# Design review: a nanobody against an SCP2 sterol-binding domain-containing protein

Target, from a Saprospiraceae bacterium: METFDFLMNLPNKVNALALEGMNTCFHFDLEGEGGGQVSVIVENGKMISQSGLVGTASCIIRAQAADLKKVFKGELNPMMAILTGKLKISNQAEMLKFAKLLGWM

Starting nanobody: DVQLQASGGGSVQAGGSLRLSCVASQNISSFHQVGWYRQVPGSQRERVALIMGAVIDYAGSVEGRFTISRDNAKNSIYLQMNNLKPEDSAVYYCRAYKDIPYWGQGTQVTVSS

This is the structural model for those sequences.
Amino acid sequence: METFDFLMNLPNKVNALALEGMNTCFHFDLEGEGGGQVSVIVENGKMISQSGLVGTASCIIRAQAADLKKVFKGELNPMMAILTGKLKISNQAEMLKFAKLLGWM
Amino acid sequence: DVQLQASGGGSVQAGGSLRLSCVASQNISSFHQVGWYRQVPGSQRERVALIMGAVIDYAGSVEGRFTISRDNAKNSIYLQMNNLKPEDSAVYYCRAYKDIPYWGQGTQVTVSS
């Protein structure tokens, strides 16, 4: 599954209980094959994904699609990806919420 | 160093069920990913099911039939496999990932028609 498709389907894979109390918007701007732009929006404990950079993001994540795919596949450590610049994060505090959701913490 | 011991494989008729277990030698509750992969001889290992925090991801071919779960108190990962088909026959490997991947030795599942 390509990185764009994984992010677009993320609302179908996440435990809704983990979203309680969360209100945020992530913009993923992914270059290369399997990439594209995805907005992951969480409002009142409900997550949706939309193609494009929709609304105002609380955090922008920029990466090569192939690198983020490796992170999701457990082939690249997410903290190493951030440290080496493979994931560029505009708001680290907000990214922490996403990281906790994916078990990166 | 983490060691994983997979078990629960065996032979079953199509439509049957099996439950795989994987026990870790140490606490893996903080690992980024835990899951199950499978491999048929001559093919690459393929993802079956992953737990990533609040996200569970299944391969499309097993969704609705297989259920992954974990018991952190027992350092264990499970795969409940229902409505088994001959194409599910493979060696099943558990995997735990934090900084590097750790693999179990595998357990054979054979589904006969």

Numbering is sequential along each chain and follows no antibody scheme. All structures and binding changes described here were computed, not measured.

The site had two main parts. The nanobody's CDR2 lay against a hydrophobic patch formed by target Phe6, Leu10, Val14, Leu101 and Leu102, with Lys13 and Asn15 offering polar contacts. CDR1 and CDR3 met the target stretch from Phe72 to Pro78, and CDR1 also reached Gly103 and Trp104. Each design was built on and compared with the baseline, the best design up to that point.

## 1. Asp57 to Glu

Changing Asp57 to Glu in CDR2 was expected to reduce affinity. Either acid packed against target Lys13 and formed a salt bridge with it, and binder Met52 and Gly53 even gained contacts with target Leu102. The contacts did not explain the loss, and Asp57 stayed.

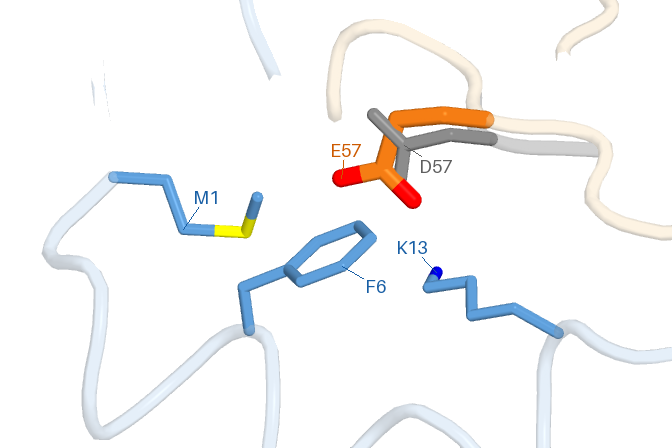
Asp57 to Glu beside target Met1, Phe6 and Lys13, with the old side chain gray, the new one orange and target residues blue. Only one of the repeated predictions is pictured each time, with dashes for its possible hydrogen bonds; a bond that most other predictions lack is treated as absent in the text.

## 2. Ala54 to Gln

Ala54 to Gln, also in CDR2, was expected to enhance affinity and entered the baseline. Alanine had made backbone hydrogen bonds with target Asn15 and Leu101 while resting against Leu101. Glutamine kept these, added a side-chain hydrogen bond to Asn15 and reached target Ala18. Its greater length and amide tip probably engaged surface that a methyl group could not.

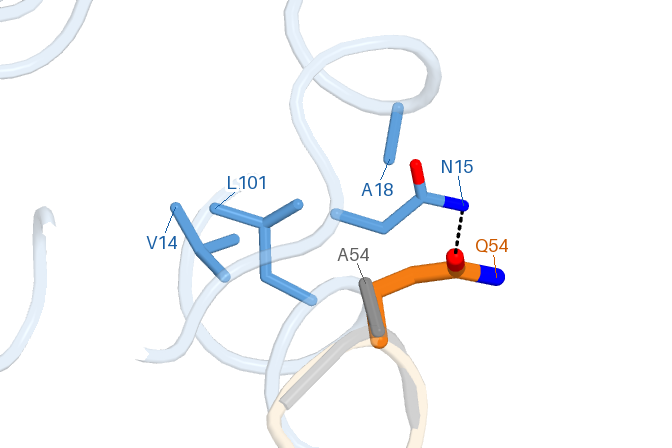
Ala54 to Gln with target Val14, Asn15, Ala18 and Leu101.

## 3. Gly53 to Val

A large reduction in affinity was predicted for Gly53 to Val, which was dropped. This CDR2 glycine had only grazed target Leu101, Leu102 and Gly103, and the variant could not be placed reliably. A branched side chain may have crowded the target or strained the loop.

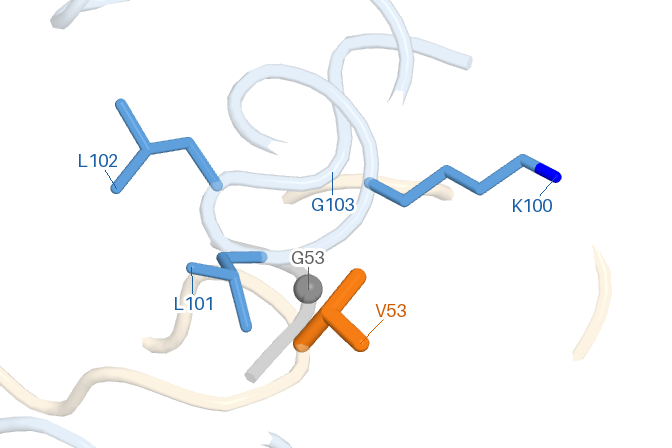
Gly53 to Val near target Leu101, Leu102 and Gly103.

## 4. His32 to Phe

In CDR1, His32 to Phe was expected to enhance affinity, and it was carried forward. Histidine had lain against target Pro78 and Trp104 and hydrogen-bonded to the Gly103 backbone. Phenylalanine gave up that bond but extended the packing to Asn77. Binder Met52 also gained contact with target Phe72, and binder Tyr97 settled against target Leu76 and Asn77. A larger, less polar ring seemed to suit the proline and tryptophan surface.

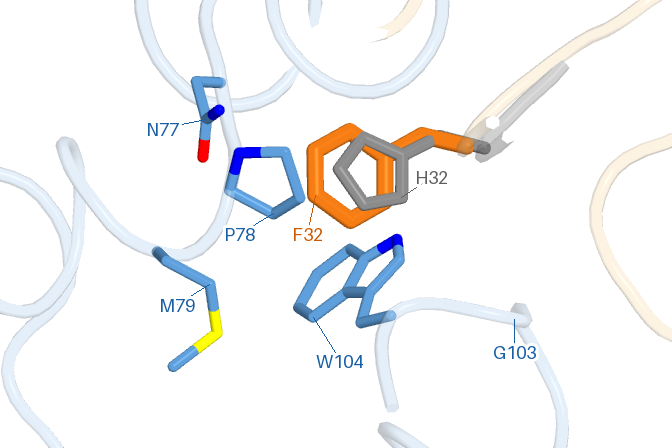
His32 to Phe among target Asn77, Pro78, Met79, Gly103 and Trp104.

## 5. Asp57 to Gly, Arg95 to Pro and Asp99 to Glu

Together, Asp57 to Gly, Arg95 to Pro and Asp99 to Glu were expected to reduce affinity sharply, leaving the baseline unchanged. Asp57 had touched target Phe6 and paired with Lys13. In CDR3, Arg95 had hydrogen-bonded to the target's Gly74 backbone, and Asp99 to its Asn77. No dependable complex emerged. Losing the salt bridge or constraining the backbone with proline could have mattered, but neither was tested alone.

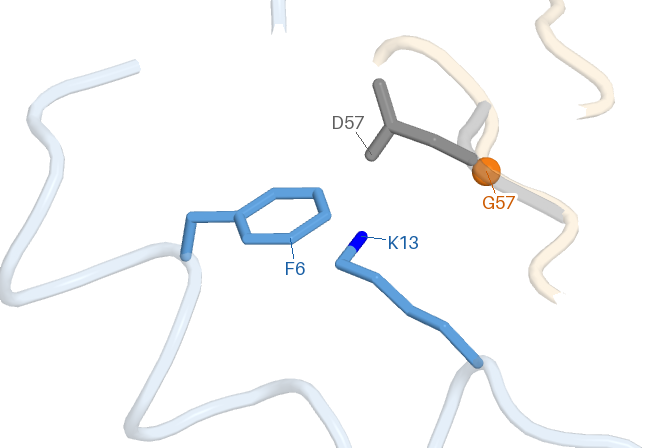
Asp57 to Gly near target Phe6 and Lys13, with the variant overlaid on the baseline's pose.

## 6. Phe32 to Tyr, Met52 to Gly and Val55 to Arg

Predicted affinity fell steeply with Phe32 to Tyr, Met52 to Gly and Val55 to Arg, so none was kept. Phe32 had contacted target Asn77, Pro78 and Trp104. In CDR2, Met52 had covered target Phe6 and Phe72, while Val55 sat among target Leu10, Lys13, Val14 and Leu102. The variant's placement was uncertain. Removing hydrophobic bulk and bringing a positive charge near Lys13 were plausible causes that could not be separated.

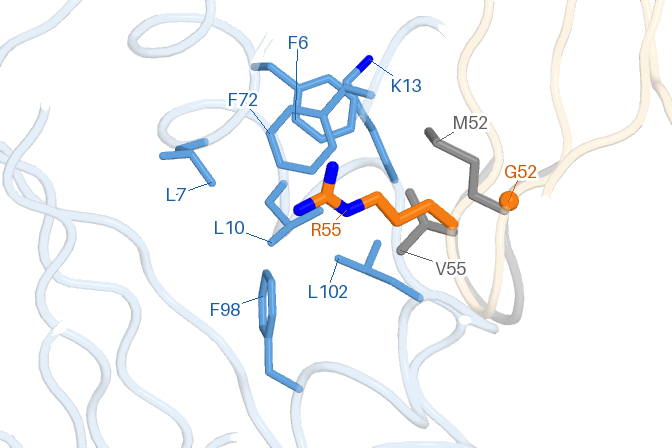
Val55 to Arg and Met52 to Gly, overlaid on the baseline's pose, near target Phe6, Leu10, Lys13, Phe72 and Leu102.

## 7. Phe32 to Gln, Gln54 to His and Ile56 to Lys

Combining Phe32 to Gln, Gln54 to His and Ile56 to Lys was expected to reduce affinity, and the baseline held. Gln32 only brushed the surface the ring had covered, and His54 lacked the side-chain hydrogen bond to target Asn15. Position 56 in CDR2 kept its backbone bond with target Lys13. Binder Met52 lost target Phe72, and binder Tyr97 lost its Leu76 packing and Asn77 hydrogen bond. Several of these losses may have contributed.

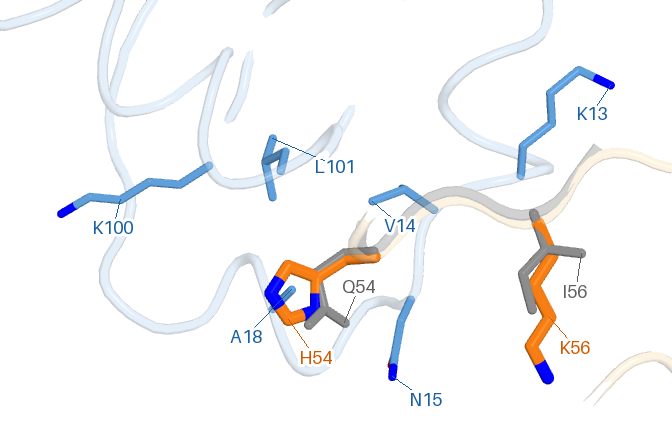
Gln54 to His and Ile56 to Lys with target Lys13, Asn15, Ala18 and Leu101.

## 8. Asp99 to Asn

Asp99 to Asn was expected to leave affinity about the same and was not adopted here. Both side chains hydrogen-bonded to target Asn77, suggesting that this contact did not need a negative charge.

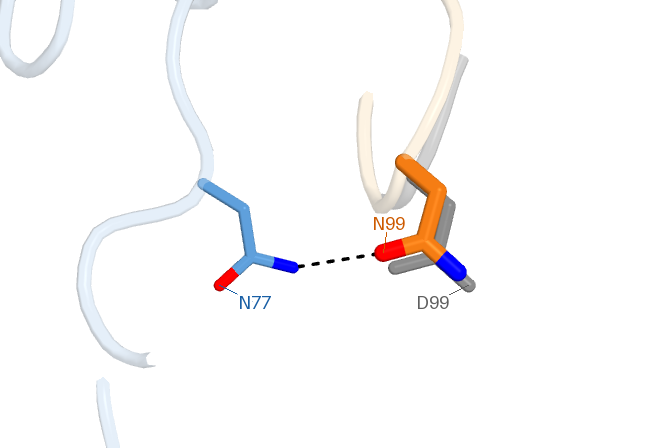
Asp99 to Asn beside target Asn77.

## 9. Ile56 to Lys, Tyr97 to Phe and Asp99 to Asn

Enhanced affinity was predicted for Ile56 to Lys, Tyr97 to Phe and Asp99 to Asn, and all three joined the baseline. Lys56 retained the backbone bond with target Lys13, and Asn99 the bond to target Asn77. In CDR3, Phe97 lay along target Gly74, Glu75, Leu76 and Asn77 as tyrosine had, without the hydroxyl's bond to the Asn77 backbone. These contacts offered no clear reason for the gain. Asn99 had been neutral alone, which pointed toward the other substitutions without isolating either.

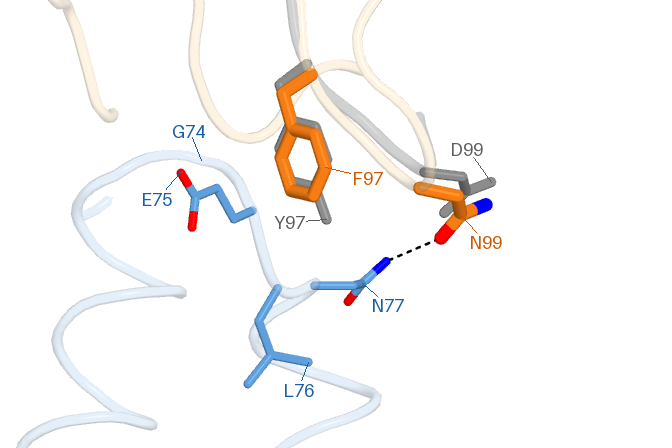
Tyr97 to Phe and Asp99 to Asn along target Gly74, Glu75, Leu76 and Asn77.

## 10. Phe32 to Gln

On its own, Phe32 to Gln was expected to reduce affinity, so Phe32 remained. The ring had spanned target Asn77, Pro78, Met79 and Trp104, whereas glutamine held only Pro78. A backbone hydrogen bond that the baseline now made between binder Gly53 and target Leu102 also disappeared. A flexible polar chain was apparently a poor match for this largely nonpolar surface.

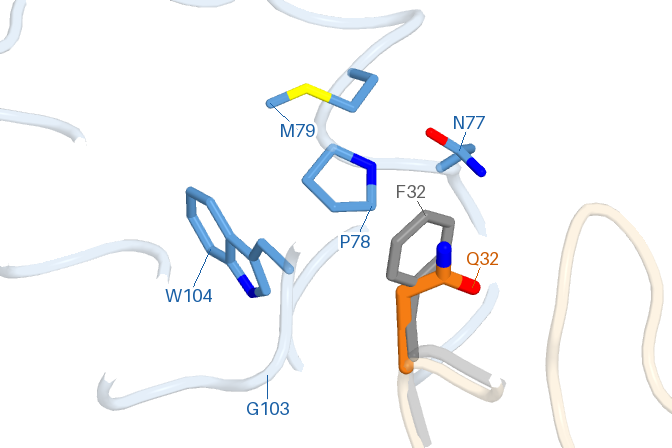
Phe32 to Gln with target Asn77, Pro78, Met79 and Trp104.

## 11. Phe97 to Leu

Phe97 to Leu was expected to reduce affinity greatly and was set aside. Of the target loop from Gly74 to Asn77, leucine contacted only Gly74. Binder Phe32 traded target Asn77 for Gly74, Met52 lost target Phe72, and Gly53 lost its bond to target Leu102. Hydrophobicity alone seemed insufficient, perhaps because a flat ring helped seat the whole nanobody.

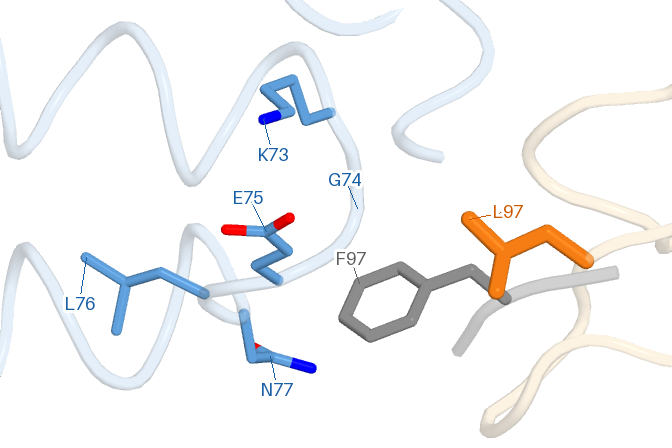
Phe97 to Leu beside the target stretch from Lys73 to Asn77.

## 12. Phe32 to Ile, Gly53 to Ser and Asn99 to Thr

Much lower affinity was expected from Phe32 to Ile, Gly53 to Ser and Asn99 to Thr, and the baseline stood. The original residues had supplied, respectively, packing around target Pro78, a backbone bond with Leu102 and a hydrogen bond to Asn77. The variant had no trustworthy binding geometry. This echoed the earlier replacement of Gly53, although serine could not be singled out.

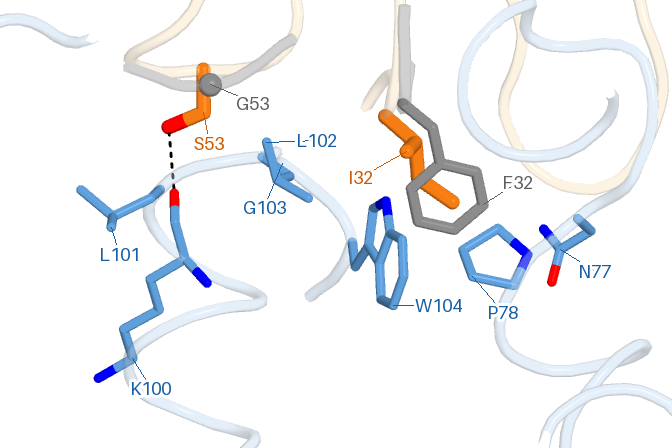
Phe32 to Ile and Gly53 to Ser, overlaid on the baseline's pose, near target Asn77, Pro78, Leu102 and Trp104.

## 13. Phe32 to Tyr

Predicted affinity was essentially unchanged by Phe32 to Tyr, and phenylalanine was retained. Tyrosine preserved the packing against target Asn77, Pro78 and Trp104, though not Met79. The shared ring appeared to be what mattered, which also made the CDR2 substitutions the likelier cause of the loss in design 6.

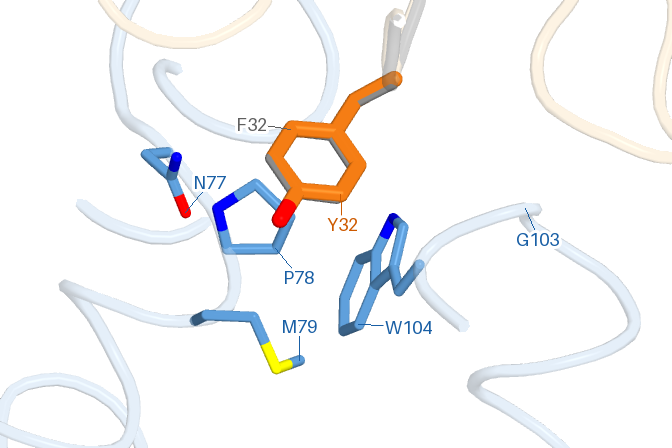
Phe32 to Tyr with target Asn77, Pro78, Met79 and Trp104.

## 14. Phe97 to Val

Changing Phe97 to Val was expected to reduce affinity severely, so the ring stayed. Valine merely skimmed target Gly74 and left the rest of that loop uncovered. Binder Arg95 shifted its hydrogen bond from the target's Gly74 backbone to that of Lys73, Phe32 lost target Asn77, and Gly53 lost its bond to target Leu102. Like leucine, valine probably lacked the breadth to span the loop.

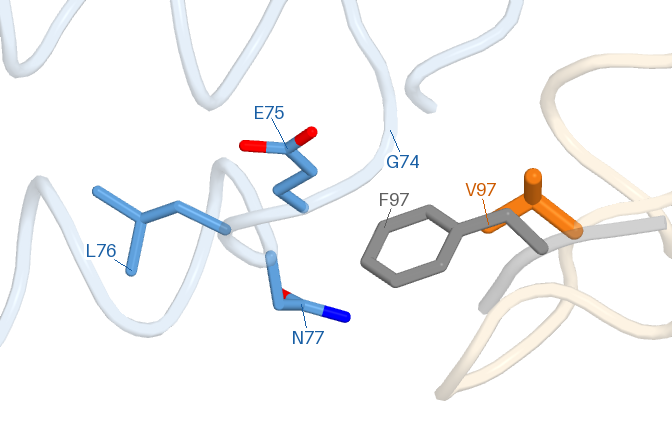
Phe97 to Val beside target Gly74, Glu75, Leu76 and Asn77.

## 15. Phe32 to Glu

Phe32 to Glu brought a large predicted reduction in affinity and was discarded. Glutamate hydrogen-bonded to target Asn77 but kept only Pro78 of the ring's packing partners, and the backbone of binder Lys98 lost its bond to Asn77. The cost of placing a charge against nonpolar surface may explain why it fared worse than glutamine.

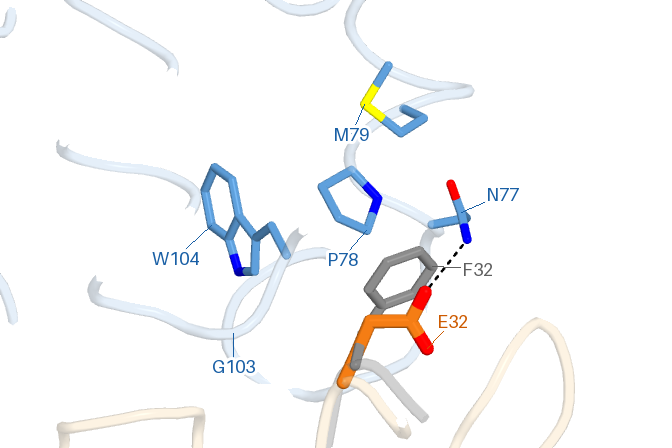
Phe32 to Glu with target Asn77, Pro78, Met79 and Trp104.

## 16. Gly53 to Phe

Gly53 to Phe was expected to reduce affinity heavily and was not kept. Glycine had made a backbone hydrogen bond with target Leu102, whereas the variant could not be positioned with confidence. As with valine, there was probably too little room or backbone freedom for a side chain.

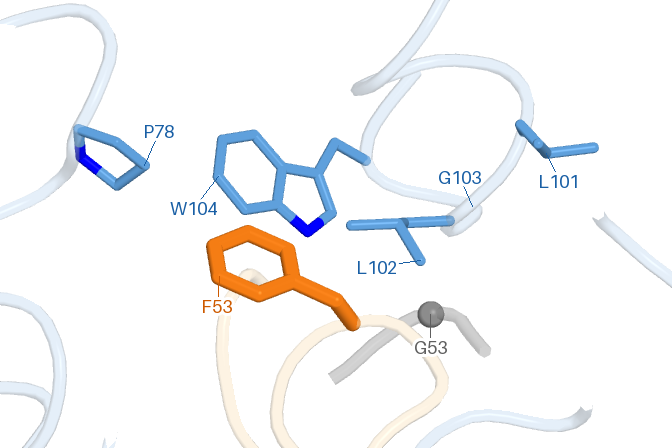
Gly53 to Phe near target Pro78, Leu101, Leu102, Gly103 and Trp104.

## The resulting nanobody

Design 9 was the best overall: DVQLQASGGGSVQAGGSLRLSCVASQNISSFFQVGWYRQVPGSQRERVALIMGQVKDYAGSVEGRFTISRDNAKNSIYLQMNNLKPEDSAVYYCRAFKNIPYWGQGTQVTVSS

It carried His32 to Phe, Ala54 to Gln, Ile56 to Lys, Tyr97 to Phe and Asp99 to Asn. Its interface was modelled with confidence, and its predicted affinity was far above that of the starting nanobody.

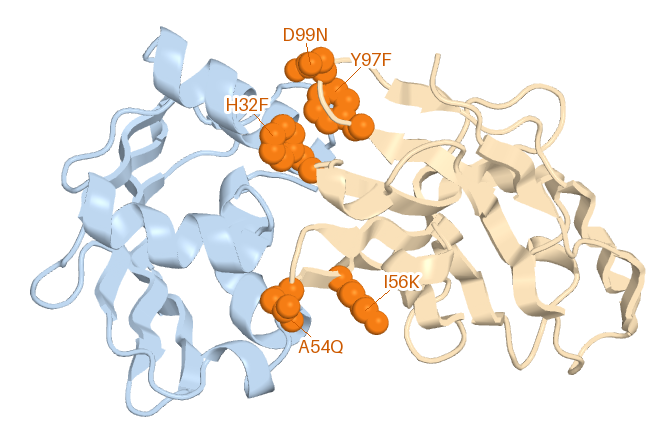
The whole final complex, with the target pale blue, the binder pale orange and side chains that differ from the start as orange spheres.

## What this target wants from a binder

The predictions favored aromatic rings at two binder positions: Phe or Tyr at 32, against target Pro78 and Trp104, and Phe at 97, along the target loop from Gly74 to Asn77. In CDR2 they favored glycine at 53 and glutamine at 54, which reached target Asn15 and Ala18. Aspartate was preferred to glutamate at 57, opposite target Lys13.

Binder Met52 and Val55 covered the hydrophobic patch and Arg95 bonded to the target backbone, so they appeared worth keeping, though they were changed only in combinations. Position 56 bonded through its backbone and accommodated Ile or Lys, while 99 accepted Asp or Asn. The clearest things to avoid, according to the predictions, were Gln or Glu at 32, smaller aliphatic residues at 97 and added bulk at 53.